Q: Which surface does the binder cover? The target is a bacterial DUF4148 domain-containing protein, and the binder is an antibody Fv.

Target: MLAVASATPVLAGPDETPGIDRREQRQEERIQDGVRSGALTPREAAKLEAEQARIRAKEQAMKADGVVTRGERKELQRDLDRSSRHIAREKHDKQGR

Starting Fv: VH: QVQLVQSGAEVKKPGSSVKVSCKASGGTFSNLTASWVRQAPGQGLEWMGGIITEFDLINYAQKFQGRVTITADESTSTAYMELSSLRSEDTAVYYCARVSDSDSGDSDSYGIALEIWGQGTTVTVSS VL: QSALTQPASVSASPGQSITISCTGTSSDVGGIRYVSWYQQHPGKAPKLLIFDVSKRPSGVSHRFSGSKSGNTASLTISGLQAEDEADYYCASGIVVVNAVFGTGTKVTVL

The two are predicted to dock like this:
Amino acid sequence: MLAVASATPVLAGPDETPGIDRREQRQEERIQDGVRSGALTPREAAKLEAEQARIRAKEQAMKADGVVTRGERKELQRDLDRSSRHIAREKHDKQGR
Amino acid sequence: QVQLVQSGAEVKKPGSSVKVSCKASGGTFSNLTASWVRQAPGQGLEWMGGIITEFDLINYAQKFQGRVTITADESTSTAYMELSSLRSEDTAVYYCARVSDSDSGDSDSYGIALEIWGQGTTVTVSS
Amino acid sequence: QSALTQPASVSASPGQSITISCTGTSSDVGGIRYVSWYQQHPGKAPKLLIFDVSKRPSGVSHRFSGSKSGNTASLTISGLQAEDEADYYCASGIVVVNAVFGTGTKVTVL
């Protein structure tokens, strides 16, 4: 009897989204930096956080069946692109004074 | 003047769920804001999450993500917090609190303070 | 996750002043923009004392004042009275979005 050992590198699981997770963390940091510096008012920050919360809720729903498809990953990335632009816009526009 | 009245104390078994209500009275119902904060016996305050209906904002502390659900019913001015998969460590007093907004007497106070607190709801999780 | 650090207890005699510190990590404290303070008597819900570092809500005694310097926020209670005996908590952040509470300070009036 011959057992064939095959070692493959452990990759992100089918419901894991490490790239998206890193972007979510960095966008949260950008919002908090804006709050600390005064570039975002509390109301502006709450609006941006509402967008972040909607992205996280969508991601959680996509993970519910244990698989996040390539199309679903692209949709989340597009959502994060849009949110990134909104964060940049509000921080640039905030205190322009 | 706004008051927050919470539902009564609950005794629950591990693995079950609890839903605590928080009814606001004496205020306008067009925007309901609430944060949920718990306090285990002899411990400090711990933020769980919050809701602002004006922005459709519902946000949770990462520790509770997936176990907590915060909802609101503007028609009854009531916020709810449901915590699932209860364990003994969830034994605590659960508070709701109204989050400050720009109309609460200070122009830049939006979201930066918990102005009004409910009386608290004791949840005991025991086998 | 990590709470803001407060002294566990502070005590003084009636009429004296006390100061309670609230310190985060250097990245947290150096950037703390919004700090609020809460008083909690035994068996009661917390009550807002100070917001936005130093502002008092209507109806809060002028004996309570707040400040921030560097990485530390402070609550000062002047003219200490028996009813000031309670637990005191700081919080930082936009409290509907994310909040970090301090570890709490028990104030004892001797």

A: It covers two helical stretches and the loop between them. VL meets Val35, Arg36 and Pro42, while VH follows the second helix past Arg43, Ala46 and Ala50. Binder residues carry a VH or VL label, all others are the target's, and numbering is sequential along each chain. Every structure and change in binding here is predicted, not measured. Each mutant is compared with the reference, the best design so far.

Q: Would VH Leu57 to Tyr, VH Gly111 to Phe and VL Gly30 to Trp be worth keeping?

A: Yes, predicted binding improves, and this becomes the reference. VH Tyr57 extends the leucine's Ala50 contact to Glu49 and Ala53. Neither glycine had a steady contact, but VH Phe111 covers Pro42, Arg43 and Ala46, and VL Trp30 reaches Val35. The rings probably bury more nonpolar surface, though their shares cannot be separated.

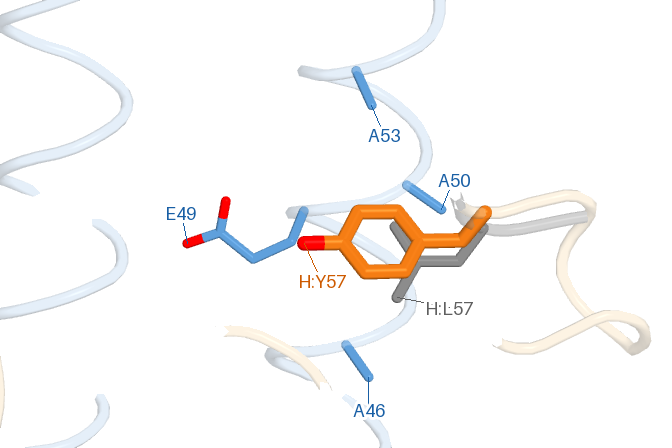
VH Leu57 to Tyr beside Glu49, Ala50 and Ala53, with the old side chain gray, the new one orange and target residues blue. Only one of the repeated predictions is pictured each time, with dashes for its possible hydrogen bonds; a bond that most other predictions lack is treated as absent in the text.

Q: Is VH Phe55 to Tyr with VH Ile112 to Tyr expected to keep, gain or lose binding?

A: Likely to gain, so both carry forward. VH Tyr55 keeps Ala46, Lys47 and the backbone hydrogen bond with Arg54, trading Arg43 for Ala50. VH Tyr112 rests on Pro42 as isoleucine did. VH Tyr110 now meets Arg43 and VL Ile94 meets Ala45, suggesting a closer overall fit.

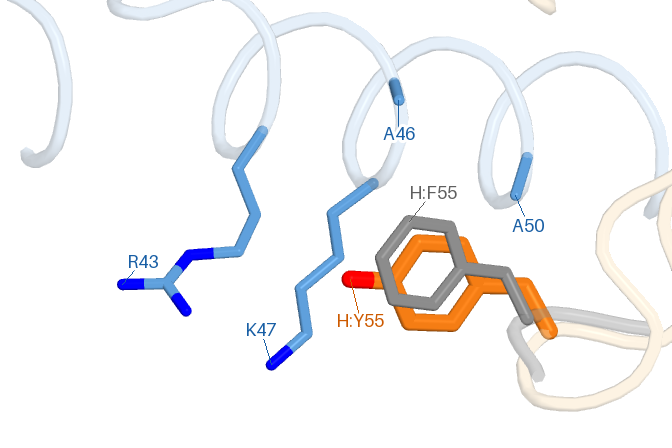
VH Phe55 to Tyr with Arg43, Ala46, Lys47 and Ala50.

Q: Do VL Trp30 to Gln and VL Ile94 to Lys undermine what the reference does well?

A: Yes, severely in the prediction, which cannot place the mutant reliably. The tryptophan covered Gln32 and Val35, and the isoleucine touched Val35, Pro42 and Ala45. Polar replacements probably suit this largely nonpolar patch poorly.

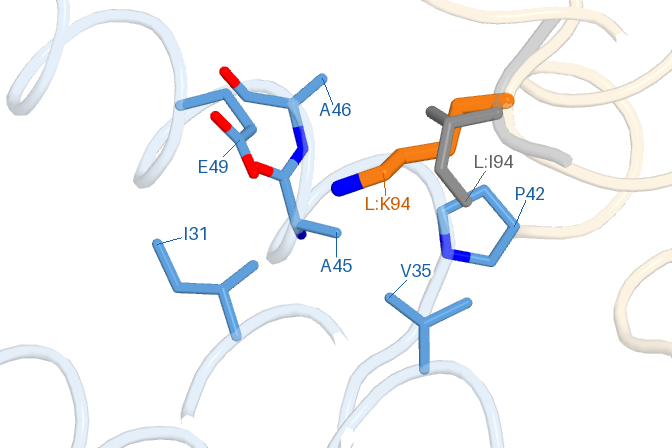
VL Ile94 to Lys, laid onto the reference pose, near Val35, Pro42 and Ala45.

Q: Would VL Arg33 to Lys and VL Tyr34 to Ile be worth adopting?

A: No, predicted binding declines sharply. VL Lys33 keeps Arg36 but loses Gly38. VL Ile34 still touches Val35 and Pro42, but has no hydroxyl to make the tyrosine's hydrogen bond to the Leu40 backbone. A looser hold on the loop may explain it.

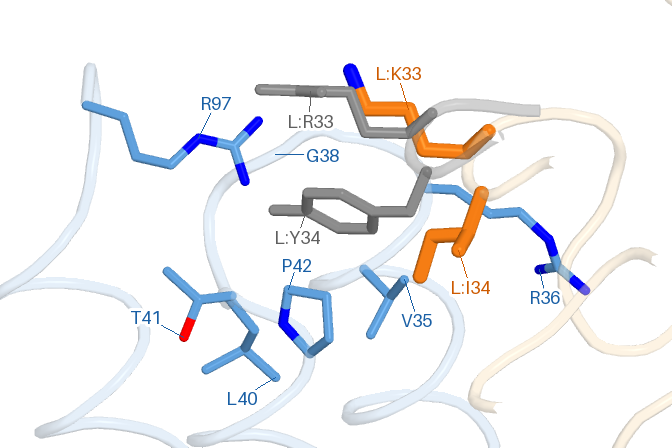
VL Tyr34 to Ile and VL Arg33 to Lys with Val35, Arg36, Gly38, Leu40 and Pro42.

Q: What is expected of VH Tyr57 to Trp, VH Tyr112 to Phe and VL Tyr34 to Ile?

A: A large loss, with no dependable pose. All three lose a hydroxyl, including the one bonding to Leu40. VL Ile34 also features in the previous mutant, making it a suspect but not a proven cause.

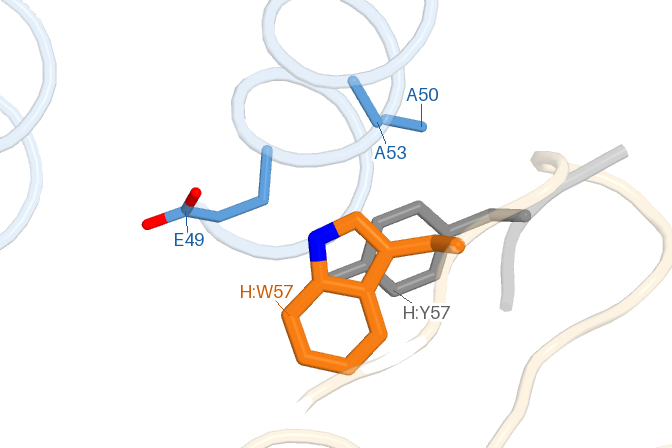
VH Tyr57 to Trp with Glu49, Ala50 and Ala53.

Q: Do VH Phe111 to Leu and VL Trp30 to Glu undermine the reference?

A: Yes, predicted binding is weaker. VH Leu111 keeps Pro42 and Arg43 but falls short of Ala46. VL Glu30 gives up Gln32 and Val35 and only grazes Arg36. That possible charge pairing seems not to repay the lost ring contacts.

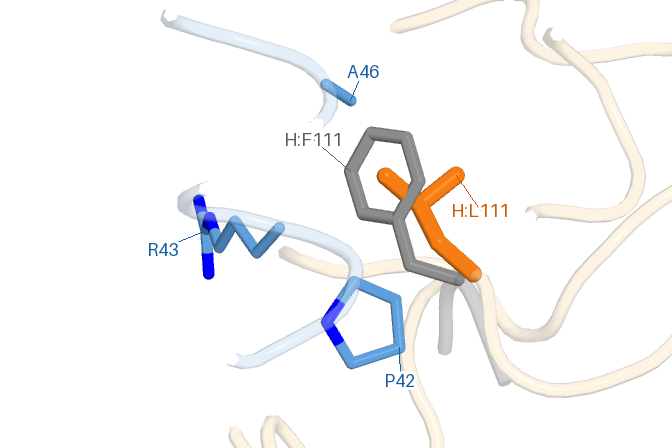
VH Phe111 to Leu with Pro42, Arg43 and Ala46.

Q: Would restoring VH Tyr55 to Phe, VH Tyr57 to Leu and VH Tyr112 to Ile be worthwhile?

A: No, predicted binding falls steeply. VH Phe55 swaps Ala50 for Arg43, VH Leu57 loses Ala53, and VH Ile112 stays on Pro42. VL Tyr34 also loses its bond to Leu40, so the effect appears to spread across the interface.

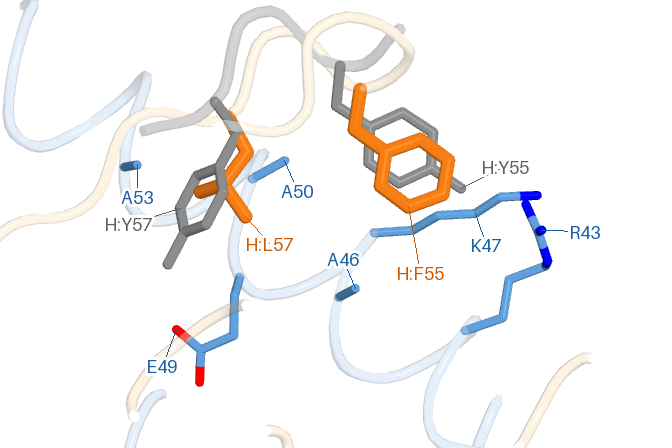
VH Tyr55 to Phe and VH Tyr57 to Leu with Arg43, Ala46, Ala50 and Ala53.

Q: Should VH Tyr55 to Trp with VL Tyr34 to Ser keep, gain or lose binding?

A: Likely to lose a great deal. VH Trp55 adds Arg43 but loses the backbone bond with Arg54, and VL Ser34 has no steady contact. The pose shifts, taking VH Tyr57 off Ala53. Serine has a hydroxyl but presumably lacks the reach to use it.

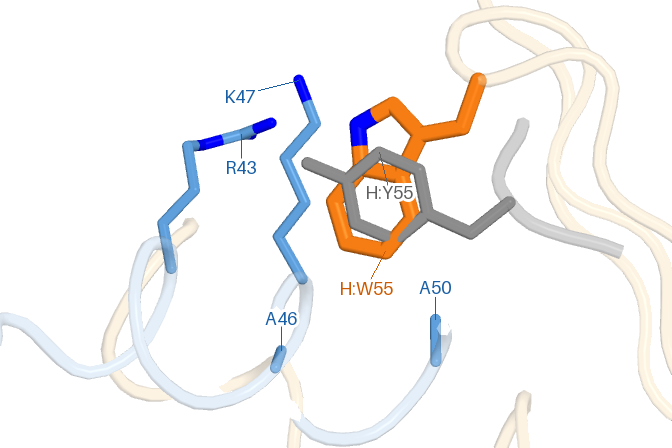
VH Tyr55 to Trp with Arg43, Ala46, Lys47 and Ala50.

Q: Do VH Tyr55 to Phe and VH Tyr112 to Asp undermine the reference?

A: No, the mutant is predicted to keep pace, and the reference stays. VH Phe55 retains the tyrosine's contacts and adds Arg43, while VH Asp112 still touches Pro42. Neither tyrosine seems essential here, which hints that VH Leu57 mattered in the triple reversal.

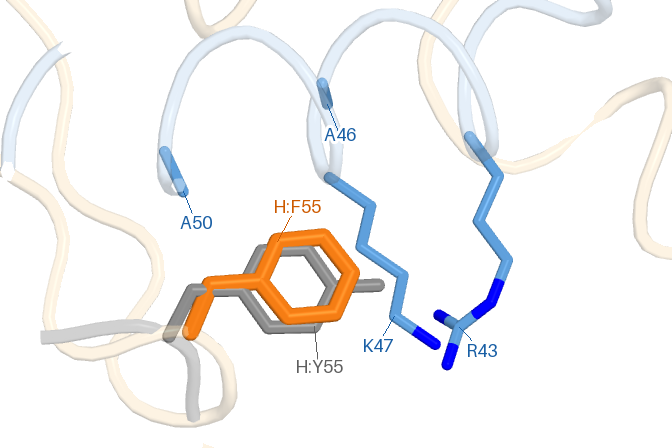
VH Tyr55 to Phe with Arg43, Ala46, Lys47 and Ala50.

Q: Would VL Val29 to Ala and VL Val97 to Thr be worth keeping?

A: Yes, predicted binding improves, making this the reference. VL Ala29 keeps Gln32 and the backbone bond with Arg36, while VL Thr97 lets go of Ala46 and Glu49. VL Ile94 leaves Val35 and Pro42, but VL Asp28 gains a backbone bond with Arg36, and VL Tyr34 bonds to the Gly38 backbone and rests against Leu40. The replacements may let VL settle closer to the target's loop.

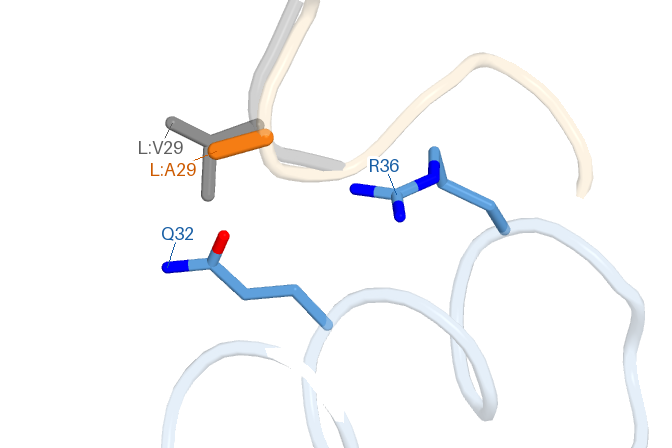
VL Val29 to Ala with Gln32 and Arg36.

Q: What is the expectation for VH Tyr112 to Arg with VL Ile94 to Val?

A: A large loss of binding. VH Arg112 stays on Pro42, and VL Val94 trades Ala45 for Pro42. The hydrogen bonds from VH Tyr55 to Arg43 and from VL Tyr34 to Gly38 disappear. Since aspartate was tolerated at VH 112, positive charge near Arg43 may be unwelcome, though the shorter valine could also contribute.

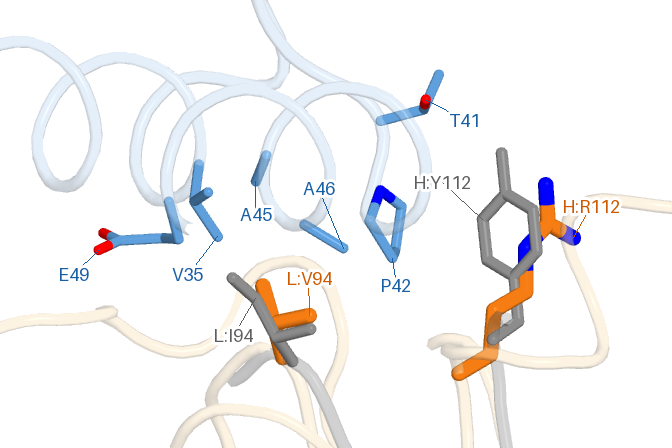
VL Ile94 to Val and VH Tyr112 to Arg with Pro42, Ala45 and Ala46.

Q: Do VH Glu54 to Asp, VH Tyr57 to Arg and VL Arg33 to Trp undermine the reference?

A: Yes, the prediction is far worse and yields no trustworthy pose. The glutamate only brushed Arg43, and VL Arg33 touched Gly38. A flexible, charged arginine at VH 57 may cover Ala50 and Ala53 less well than a ring.

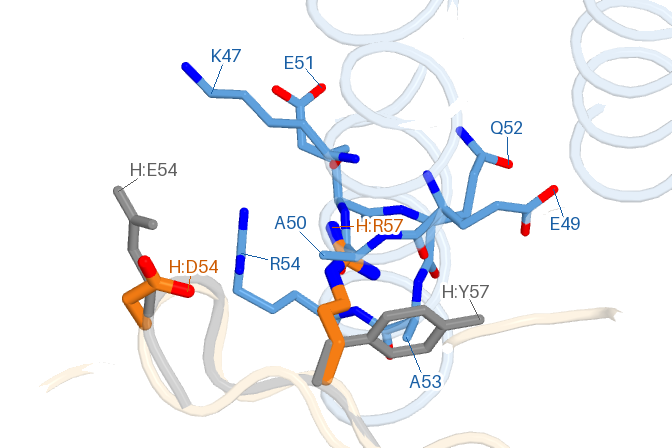
VH Tyr57 to Arg and VH Glu54 to Asp, laid onto the reference pose, near Glu49, Ala50, Ala53 and Arg54.

Q: Would VH Ile52 to Glu and VL Asp28 to Phe be worth adopting?

A: No, predicted binding drops heavily, and placement is uncertain. The isoleucine just skimmed Ala46, and the aspartate made a backbone bond with Arg36. These contacts explain little, though burying a charge near Ala46 could be costly.

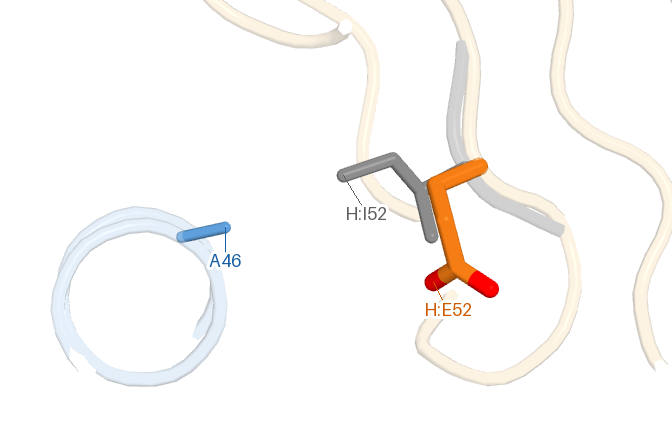
VH Ile52 to Glu, laid onto the reference pose, near Ala46.

Q: Should VH Tyr55 to Phe, VH Tyr57 to Leu and VL Trp30 to Gly keep, gain or lose binding?

A: Likely to lose heavily, with no reliable pose. Glycine removes the ring spanning Gln32, Val35 and Glu49, and leucine previously fell short of Ala53. VH Phe55 was tolerated earlier, although it cannot make the hydrogen bond to Arg43 that tyrosine now does.

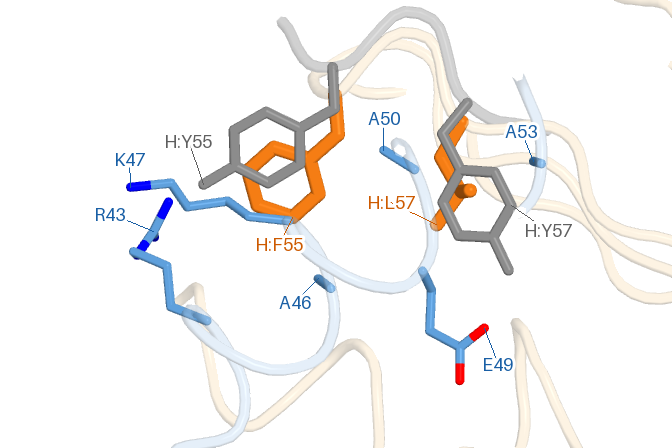
VH Tyr55 to Phe and VH Tyr57 to Leu with Arg43, Ala46, Ala50 and Ala53.

Q: Do VH Asn31 to Asp, VH Tyr57 to Val and VL Arg33 to Gln undermine the reference?

A: Yes, greatly in the prediction, which leaves the pose unresolved. The asparagine had no steady contact, and the arginine lay against Gly38. Valine is probably too short to span Glu49 to Ala53.

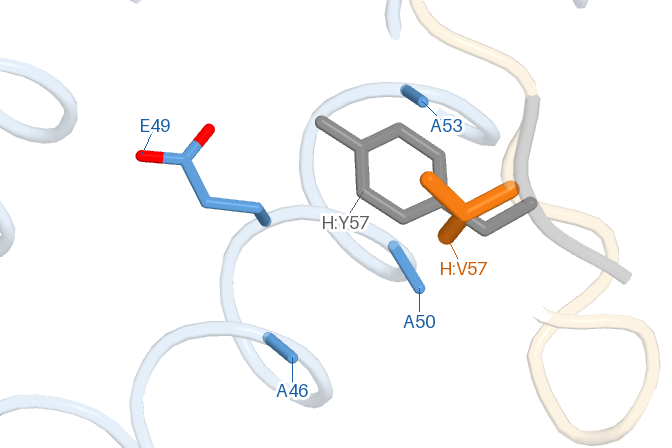
VH Tyr57 to Val, laid onto the reference pose, near Glu49, Ala50 and Ala53.

Q: Would VH Glu54 to Asp, VH Tyr55 to Ile and VL Arg33 to Trp be worth keeping?

A: No, predicted binding declines sharply, without a credible pose. Isoleucine removes the ring over Ala46 and Lys47 and the hydroxyl for Arg43. The other two replacements already appeared together in a much weaker mutant, so they may share the blame.

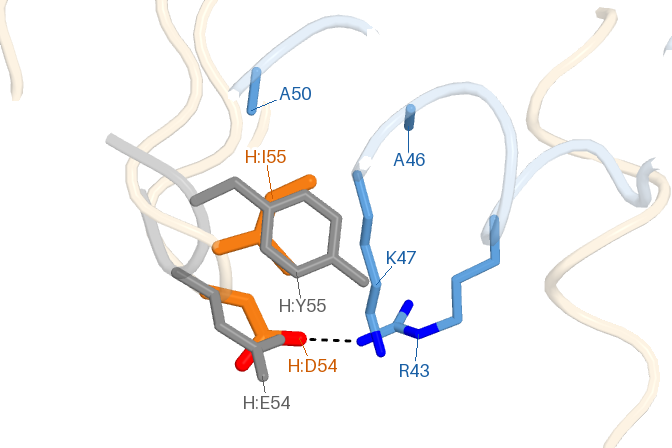
VH Tyr55 to Ile and VH Glu54 to Asp with Arg43, Ala46 and Lys47.

Q: What is expected of VH Tyr57 to Thr, VH Tyr110 to His and VH Phe111 to Glu?

A: A large loss, and no dependable placement. Three rings that covered the helix from Pro42 to Ala53 become smaller, more polar side chains. Glutamate might pair with Arg43, but probably suits Pro42 and Ala46 poorly.

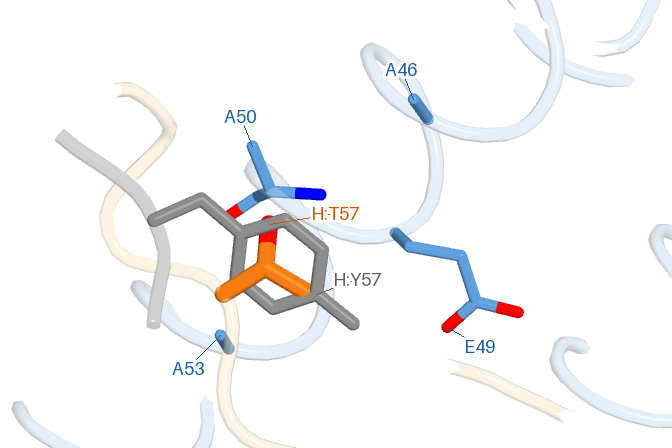
VH Tyr57 to Thr with Glu49, Ala50 and Ala53.

Q: Do VH Tyr55 to Arg and VH Tyr57 to Trp undermine the reference?

A: Yes, predicted binding is far weaker and the pose doubtful. Arginine would bring positive charge beside Arg43 and Lys47, and tryptophan may be too bulky against Ala50 and Ala53. Neither is tested alone.

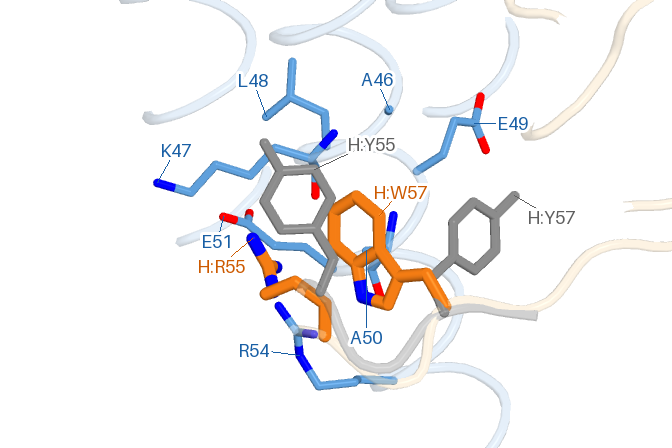
VH Tyr57 to Trp and VH Tyr55 to Arg, laid onto the reference pose, near Ala46, Lys47, Glu49 and Ala50.

Q: Which design is best overall?

A: The one carrying VH Tyr55, Tyr57, Phe111 and Tyr112 with VL Ala29, Trp30 and Thr97. It is predicted to bind far better than the start, with a confidently modelled interface.

Final Fv: VH: QVQLVQSGAEVKKPGSSVKVSCKASGGTFSNLTASWVRQAPGQGLEWMGGIITEYDYINYAQKFQGRVTITADESTSTAYMELSSLRSEDTAVYYCARVSDSDSGDSDSYFYALEIWGQGTTVTVSS VL: QSALTQPASVSASPGQSITISCTGTSSDAWGIRYVSWYQQHPGKAPKLLIFDVSKRPSGVSHRFSGSKSGNTASLTISGLQAEDEADYYCASGIVVTNAVFGTGTKVTVL

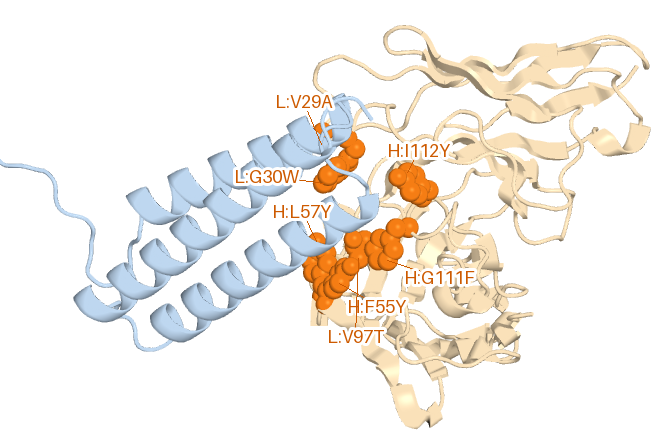
The final complex, target pale blue and binder pale orange, with side chains that differ from the start as orange spheres.

Q: What does this target want from a binder?

A: The predictions favor aromatic rings over its small, nonpolar side chains. Along the second helix, that means VH Tyr57 over Ala50 and Ala53, tyrosine or phenylalanine at VH 55 over Ala46 and Lys47, and VH Phe111 across Pro42, Arg43 and Ala46, with VH Tyr110 beside Arg43. VH 112 is more permissive, accepting tyrosine or aspartate.

In VL, they favor Trp30 over Val35, nonpolar Ile94 against the helix, and Tyr34, long enough to hydrogen-bond to the loop backbone. VL Asp28 and Ala29 hold Arg36 through backbone bonds, with small VL Thr97 accompanying that fit.

They disfavor shrinking the rings at VH 57, VH 111, VL 30 and VL 34, putting tryptophan at VH 55 or 57, charging the nonpolar contacts, and adding arginine near Arg43. Because every mutant combines replacements, each single-position preference remains an inference.